# Mutations at the interface of a minibinder and F-box/LRR-repeat protein 23

The site on F-box/LRR-repeat protein 23 from Nicotiana poses a mixed chemical problem. Aromatic side chains lie close to charged ones and to exposed loop backbone, so a binder has to cover nonpolar surface while replacing the hydrogen bonds that polar groups otherwise make with water. The starting design, a 75-residue minibinder, meets this surface mainly through its first helix. Every structure and binding outcome described here is a computational prediction, not a measurement.

Target sequence: MLEELSLTHTDITIEGIEALGRSCPRLKSFELNSIYCKEDGKDDEALAIAKNLPTLHHLRLIGNSMTKEGLQAILDGCPNLVSLDLRLCYDLTLLIALISGRFSRQIKHVKNPFDSLEGFKYAFAYAYP

Starting binder sequence: SSLLLDLSIKAAFEQARRRLYLKRMELRAKGITIEEDITYDFGRDESGDIVVSSWTAELRDENGNLLASKSRKLL

A model of the two together, with the target as the first chain:
């Protein structure tokens, strides 16, 4: 019966995302926020979300290192998305300019890589002095 | 366009800053004065617009000795 889950600075594994999909088939809202960059497997989380969480309406991935391949997989695998938060997903900045038409047809509420973290509970963790 | 180039530079800068954050903190904890230098290469994307194609970030001490380096290809 779990419909919402929020994880920030948590070491969830791909296996954990797969288990979440099996255990929470009604999951509508998922947050997986990252403070540090990944060098390997940048799209692993995005691909796992796309495959295992098709029922999502709301997805927040602040600071995710995914590339256009990961984003494309999410858009294909989560057809019911209404909102998508991509703040600090700097690998996607150029891509969002190129595919904005698809966003407007599929997703009503998008936060872009350079949008402010004002009001985000953990904004303090993203200063990087 | 010039807006796209500006966004690509800003994105590359933020990526570089974030990638070296833990190393800056490590060096500062050792009392080392550091200077960070980020440089960019440029290329054309699929639409022919000029954007950052790669960046290199270097941390040097006050004598110019290289302490750390990271690079990334974006195209």

Each mutant is made from the best design so far, called the template, and compared with it.

## 1. R18E/V51L

After R18E/V51L, the binder is predicted to show a large loss in affinity relative to the template. Binder Arg18, on the first helix, hydrogen-bonds to the backbone of target Ser34, Ile35 and Gly63 and to Tyr128, while binder Val51, on the second strand, rests against target Leu94. The mutant cannot be placed reliably. Glutamate cannot donate hydrogen bonds to backbone carbonyls, a likely cause, although the two mutations are not tested separately.

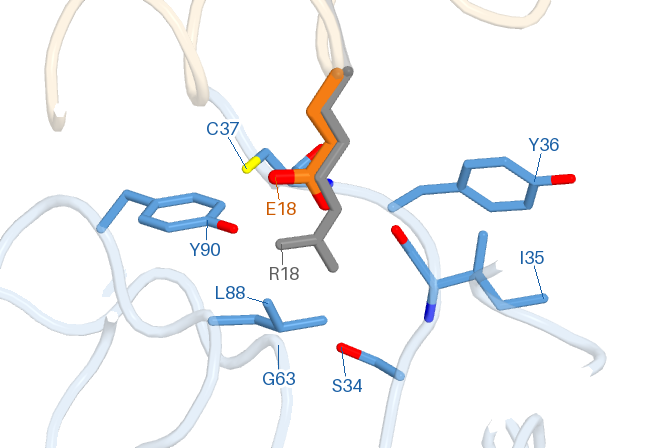
R18E near target Ser34, Ile35, Cys37 and Gly63, with the old side chain in gray, the new one in orange and target residues in blue. Throughout, dashed lines are the polar contacts of just the one model drawn; the text follows the consensus of the predictions, so the two can differ.

## 2. L7I/R19K/R28M

With L7I/R19K/R28M in place, the modelled binder falls far short of the template and has no dependable binding mode. In the template helix, Leu7 lies against target Phe114, Arg19 forms a salt bridge with target Glu39, and Arg28 hydrogen-bonds to the backbone of target Pro129. Even the conservative mutations alter branching or reach, but none of the three can be singled out.

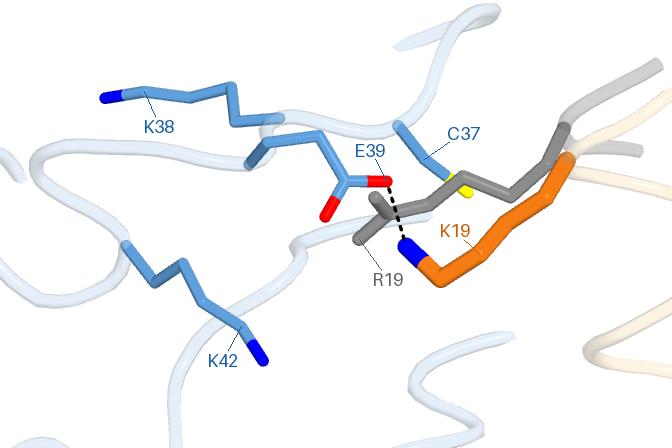
R19K beside target Cys37, Lys38, Glu39 and Lys42.

## 3. R19P

According to the prediction, R19P makes the binder much worse at holding the target, and its placement becomes uncertain. Proline removes the side chain that touches target Cys37 and pairs with Glu39. It also lacks a backbone amide hydrogen, so it probably distorts the helix that carries most of the interface.

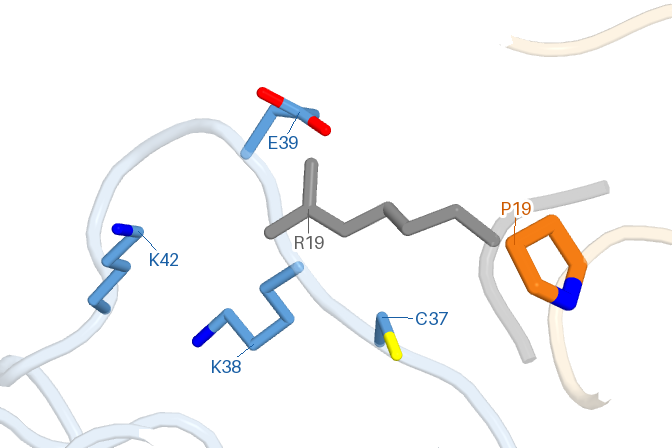
R19P with target Cys37, Glu39 and Lys42.

## 4. L4E/K10P

After L4E/K10P, the binder is expected to lose affinity relative to the template. Its helix residues Leu4 and Lys10 originally cover target Leu94 and Phe114, respectively, whereas the mutant yields no trustworthy complex. Either a charge at a nonpolar contact or a proline within the helix could be responsible.

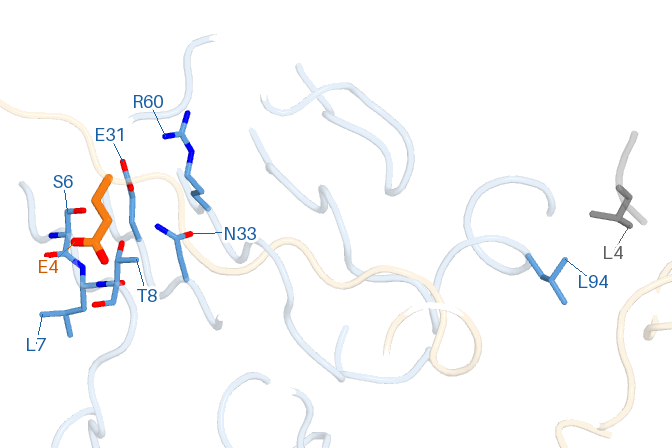
L4E, overlaid on the template's pose, with target Glu31, Asn33, Arg60 and Leu94.

## 5. L7N

With L7N in place, the binder is predicted to underperform the template by a wide margin. The contact of binder Leu7 with target Phe114 gives way to a complex too uncertain to interpret. Asparagine is close to leucine in size but polar, which suggests that this aromatic ring needs a hydrophobic partner.

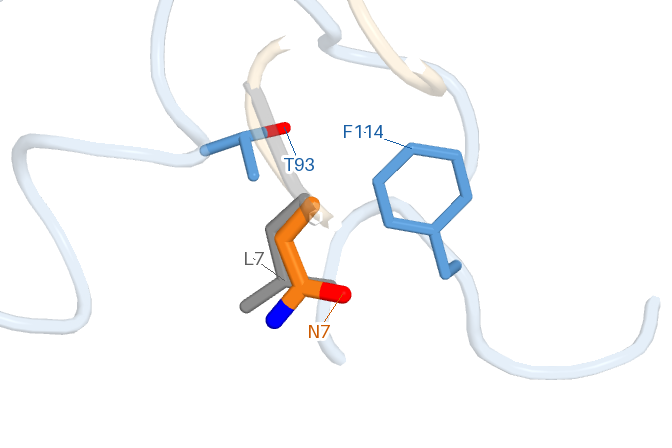
L7N, overlaid on the template's pose, near target Thr93 and Phe114.

## 6. Q15V/R19E/R72L

According to the prediction, Q15V/R19E/R72L weakens the binder's hold on the target. In the template, binder Gln15 hydrogen-bonds to target Asp91, binder Arg72 on the third strand forms a salt bridge with the same aspartate, and binder Arg19 pairs with target Glu39. The mutant has no well-defined position. Removing these partners from two carboxylates while adding a negative charge is a plausible joint cause.

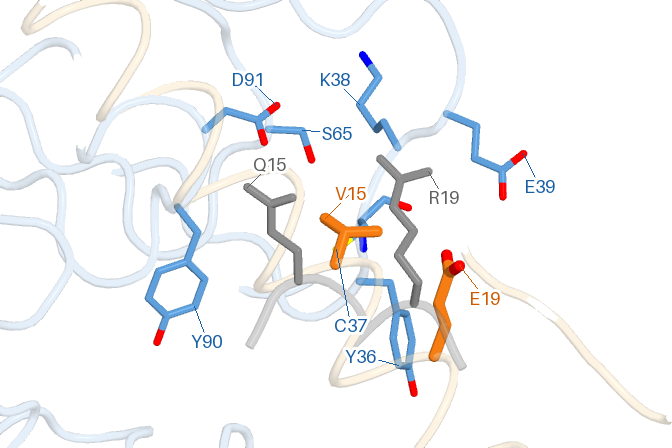
R19E and Q15V, overlaid on the template's pose, with target Cys37, Glu39, Tyr90 and Asp91.

## 7. R17I

After R17I, computed affinity drops far below that of the template, and no reliable complex emerges. Binder Arg17, on the helix, only grazes target Tyr128 and Pro129, so its contacts do not explain a loss of this size.

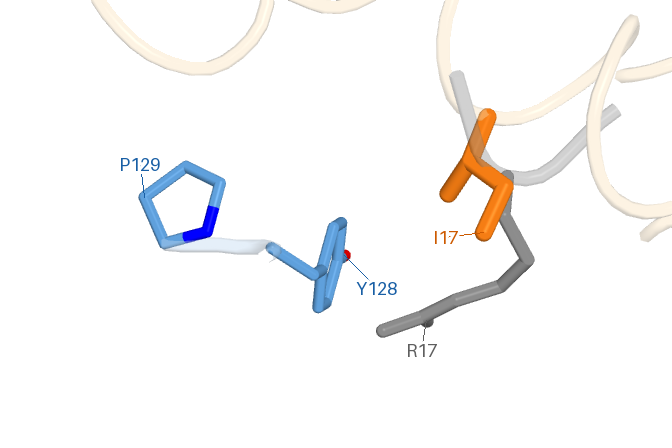
R17I next to target Tyr128 and Pro129.

## 8. L3E/L22K

With L3E/L22K in place, the binder is predicted to outbind the template, and this mutant becomes the new template. Helix position 3 makes no lasting target contact before or after, and binder Lys22 lies against target Tyr36 as leucine did. Nearby, binder Arg19 gains a salt bridge with target Asp91 and stops packing against Glu39. Lysine may suit an exposed tyrosine because its methylene chain can cover the ring while its charged tip stays hydrated, but this pair alone cannot assign the credit.

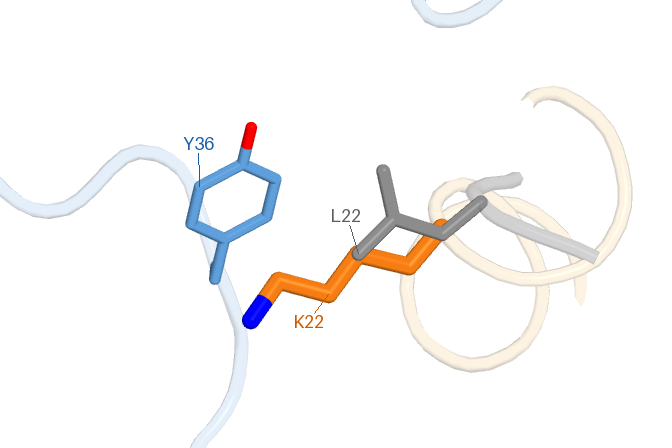
L22K beside target Tyr36.

## 9. R28L

According to the prediction, R28L makes the binder better at holding the target, and the mutation is carried forward. Binder Arg28 hydrogen-bonds to the backbone of target Pro129, whereas Leu28 packs against that residue, plausibly a good match for its nonpolar ring. Elsewhere, binder Gln15 and Arg17 trade hydrogen bonds for packing with target Asp91 and Tyr128, respectively, and binder Tyr21 reaches target Ile35. The benefit may therefore be spread along the helix.

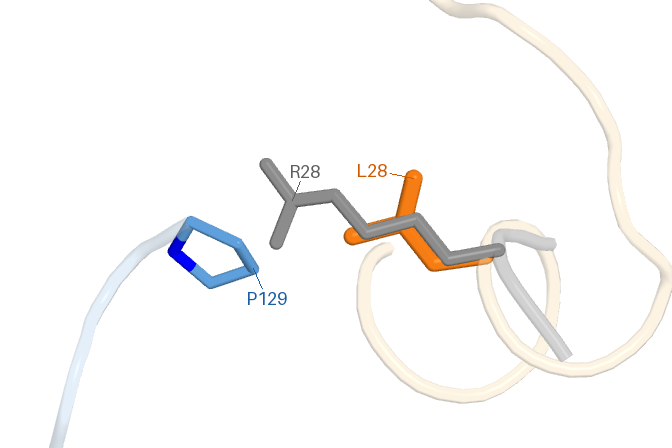
R28L at target Pro129, with the previous binder overlaid on the new pose.

## 10. R19Y

After R19Y, the binder is expected to show a large loss in affinity relative to the template. Binder Tyr19 keeps the contact with target Cys37 and touches Glu39, but cannot reproduce arginine's salt bridge with target Asp91. Binder Leu7 and Ser8 also leave target Leu94. A few contacts regained elsewhere apparently fail to compensate in this setting.

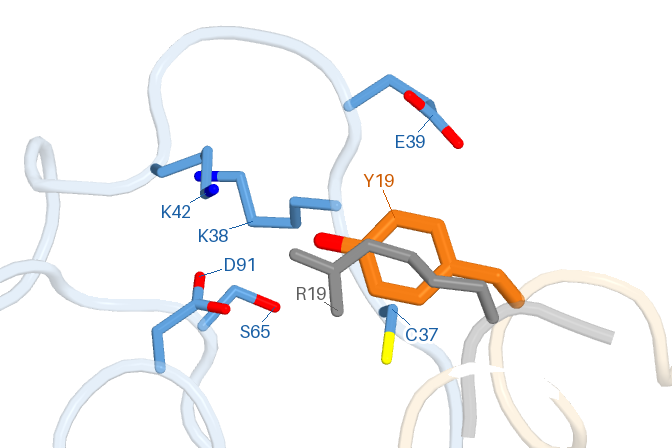
R19Y among target Cys37, Glu39, Lys42 and Asp91.

## 11. E14N

With E14N in place, the modelled binder greatly underperforms the template. Glu14 on the binder helix spans target Tyr90 and Phe114, while the shorter asparagine reaches only Tyr90. Binder Leu7 and Ser8 also lose target Thr93 and Leu94, respectively, suggesting that the early part of the helix sits less snugly.

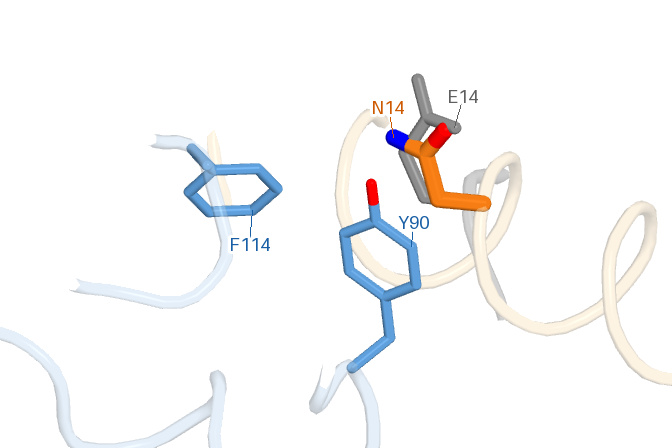
E14N with target Tyr90 and Phe114.

## 12. Q15N/R19S

According to the prediction, Q15N/R19S leaves the binder far less able to hold the target. Binder Asn15 still touches target Tyr90 and hydrogen-bonds to Asp91, but lacks glutamine's bond to the Tyr90 backbone. Binder Ser19 scarcely reaches target Cys37 and Glu39, and the salt bridge from this position to Asp91 is gone. The shorter side chains probably leave this region underfilled, though their individual shares are unknown.

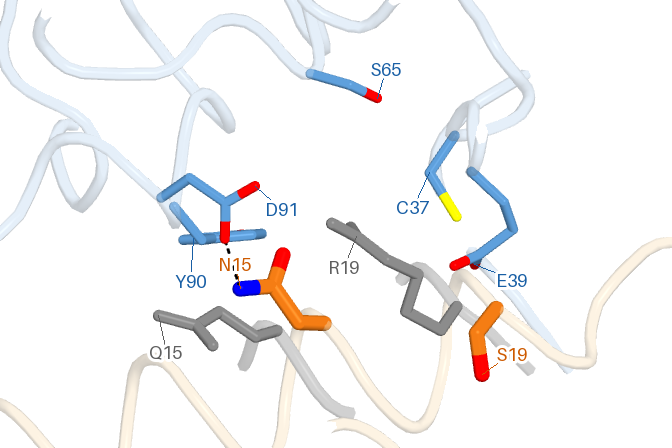
Q15N and R19S near target Cys37, Glu39, Tyr90 and Asp91.

## 13. E14N/R19Y/E46Q

After E14N/R19Y/E46Q, the binder shows a predicted gain in affinity over the template, and all three mutations are kept. The binder shifts on the target. Its Asn14 retains target Tyr90 and adds a hydrogen bond to the backbone of Tyr126. Its Tyr19 lies against target Cys37 and Glu39 and replaces the arginine salt bridge with hydrogen bonds to target Lys42 and Asp91, as befits a hydroxyl that can both accept and donate. Binder Ala11 settles against target Tyr90 and Phe114, while binder Leu7 leaves target Thr93 and Leu94.

E14N and R19Y are each strongly unfavorable alone, so their value appears to depend on the shifted pose. Binder position 46, in a loop, has no persistent target contact as either residue, but a contribution from E46Q cannot be excluded.

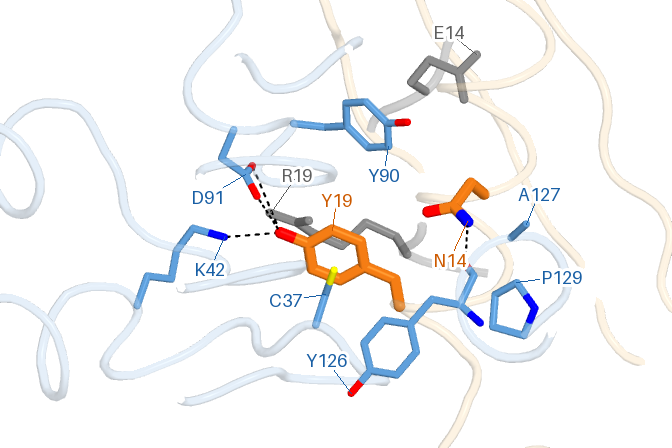
R19Y and E14N with target Cys37, Lys42, Tyr90, Asp91 and Tyr126.

## 14. K70E/R72F

With K70E/R72F in place, the binder is predicted to fall far behind the template and cannot be docked with confidence. Lys70 and Arg72 on its third strand originally form salt bridges with target Glu39 and Asp91, respectively. Losing both, and placing a carboxylate near Glu39, probably outweighs any relief of the repulsion between binder Arg72 and target Lys42.

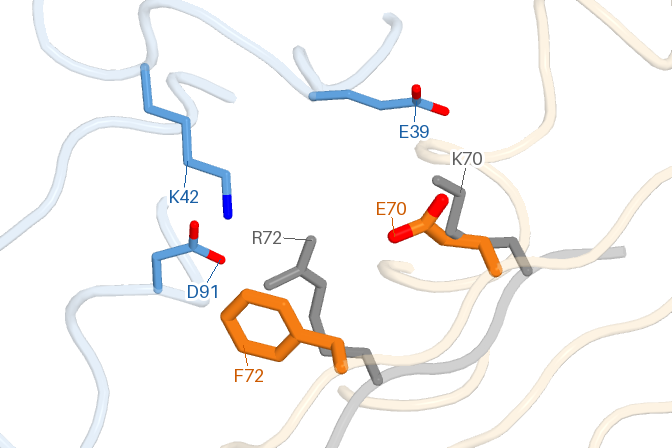
R72F and K70E near target Glu39, Lys42 and Asp91.

## 15. Q15H/Y19P/R72S

According to the prediction, Q15H/Y19P/R72S makes the binder much worse at holding the target, with no clear binding geometry. The mutations alter the contact of binder Gln15 with target Tyr90 and remove the bonds from binder Tyr19 and Arg72 to target Asp91. Helix disruption by proline would agree with mutant 3, but it is not isolated here.

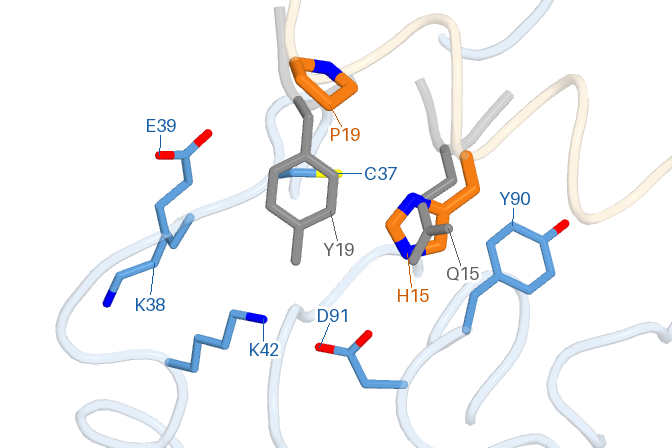
Y19P and Q15H among target Cys37, Lys42, Tyr90 and Asp91.

## 16. A11Q

After A11Q, the binder shows a large computed loss in affinity relative to the template. Binder Ala11 fits against both target Tyr90 and Phe114, whereas glutamine touches only Phe114. Binder Asn14 exchanges its packing against Tyr90 for a hydrogen bond, and binder Tyr19 loses its bond to target Lys42. A small side chain seems to let the helix seat properly against the two rings.

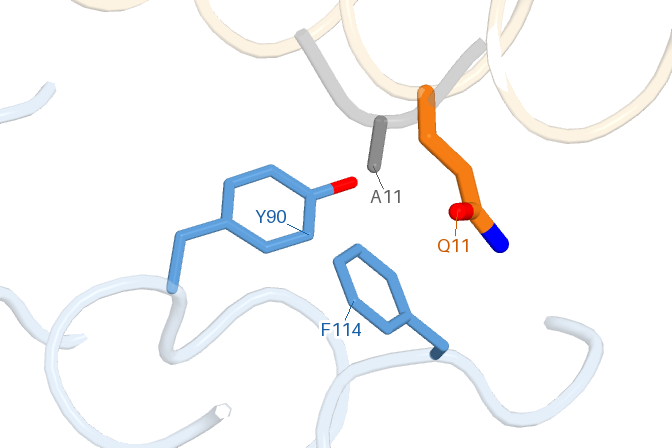
A11Q beside target Tyr90 and Phe114.

## 17. L7E

With L7E in place, the modelled binder severely underperforms the template, and its location on the target is unresolved. Binder Leu7 still covers target Phe114 in the shifted pose, and a carboxylate is a poor partner for that ring. Together with L7N, this points to a need for nonpolar contact here.

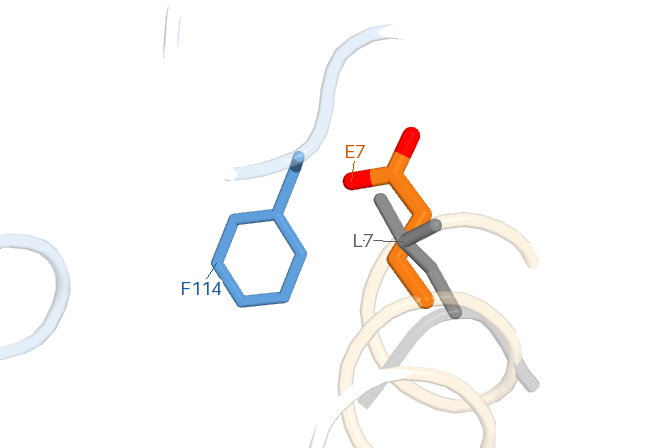
L7E next to target Phe114.

## 18. K22W

According to the prediction, K22W makes the binder no better or worse at holding the target, so the template keeps lysine. Both side chains rest against target Tyr36. Aromatic contact from tryptophan may be worth about as much as contact from lysine's long, cationic chain.

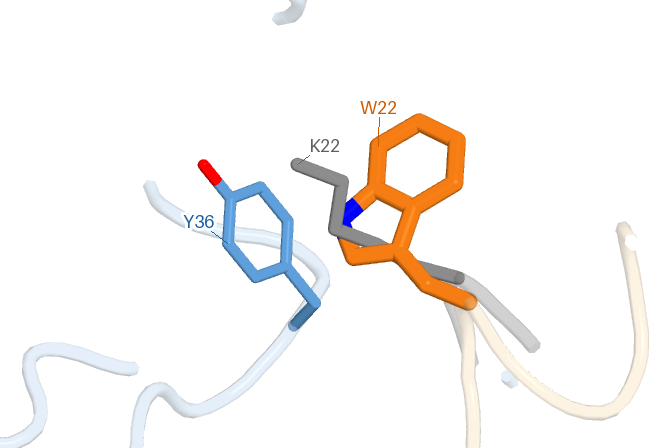
K22W with target Tyr36.

## 19. K22L

After K22L, the binder is expected to lose affinity relative to the template. Leucine touches target Tyr36 just as lysine does, so the contacts do not explain the difference, although the greater reach of lysine and tryptophan may matter. Because binder Glu3 stays in place, this reversion supports a role for L22K in mutant 8.

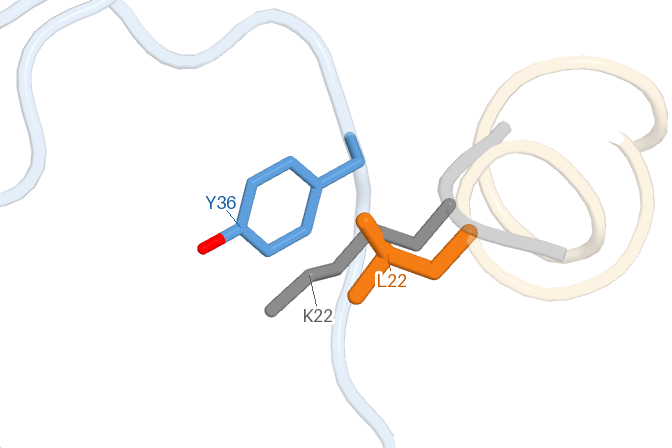
K22L near target Tyr36.

## The final design and what the target favors

The best design is mutant 13, which carries L3E/E14N/R19Y/L22K/R28L/E46Q relative to the start. It is predicted to bind far better than the starting design, and its interface is modelled with confidence.

Final binder sequence: SSELLDLSIKAAFNQARRYLYKKRMELLAKGITIEEDITYDFGRDQSGDIVVSSWTAELRDENGNLLASKSRKLL

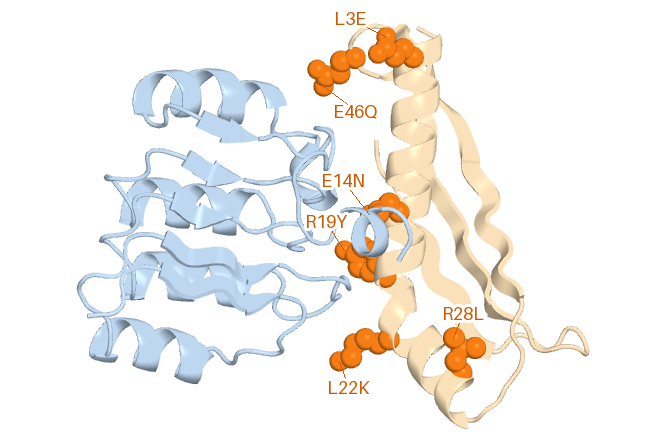
The whole final complex, with the target in pale blue, the binder in pale orange and side chains that differ from the start as orange spheres.

The predictions favor an unbroken helix that presents nonpolar Leu7 to target Phe114 and small Ala11 to target Tyr90 and Phe114. In the middle of the helix, binder Gln15 rests on target Tyr90, and binder Arg18 hydrogen-bonds to the backbone of target Gly63 and Leu88. Binder Asn14 and Tyr19 add hydrogen bonds, but are favored only in the combination that includes Gln46; as single choices, glutamate and arginine do better.

Farther along, target Tyr36 is covered by binder Tyr21 and by position 22, where lysine or tryptophan is preferred to leucine. Target Pro129 takes backbone hydrogen bonds from binder Arg17 and Arg24. Leucine is favored over arginine at binder position 28, although its Pro129 contact is not evident in the final pose. From the third strand, binder Lys70 and Arg72 supply positive charge to target Glu39 and Asp91.

The predictions disfavor proline in the helix, polar residues at binder position 7, a larger residue such as glutamine at 11, and isoleucine at 17. On the less direct evidence of combined mutations, they also argue against reversing the charge at 18, shortening 15 and 19 together, or leaving the target's carboxylates without partners.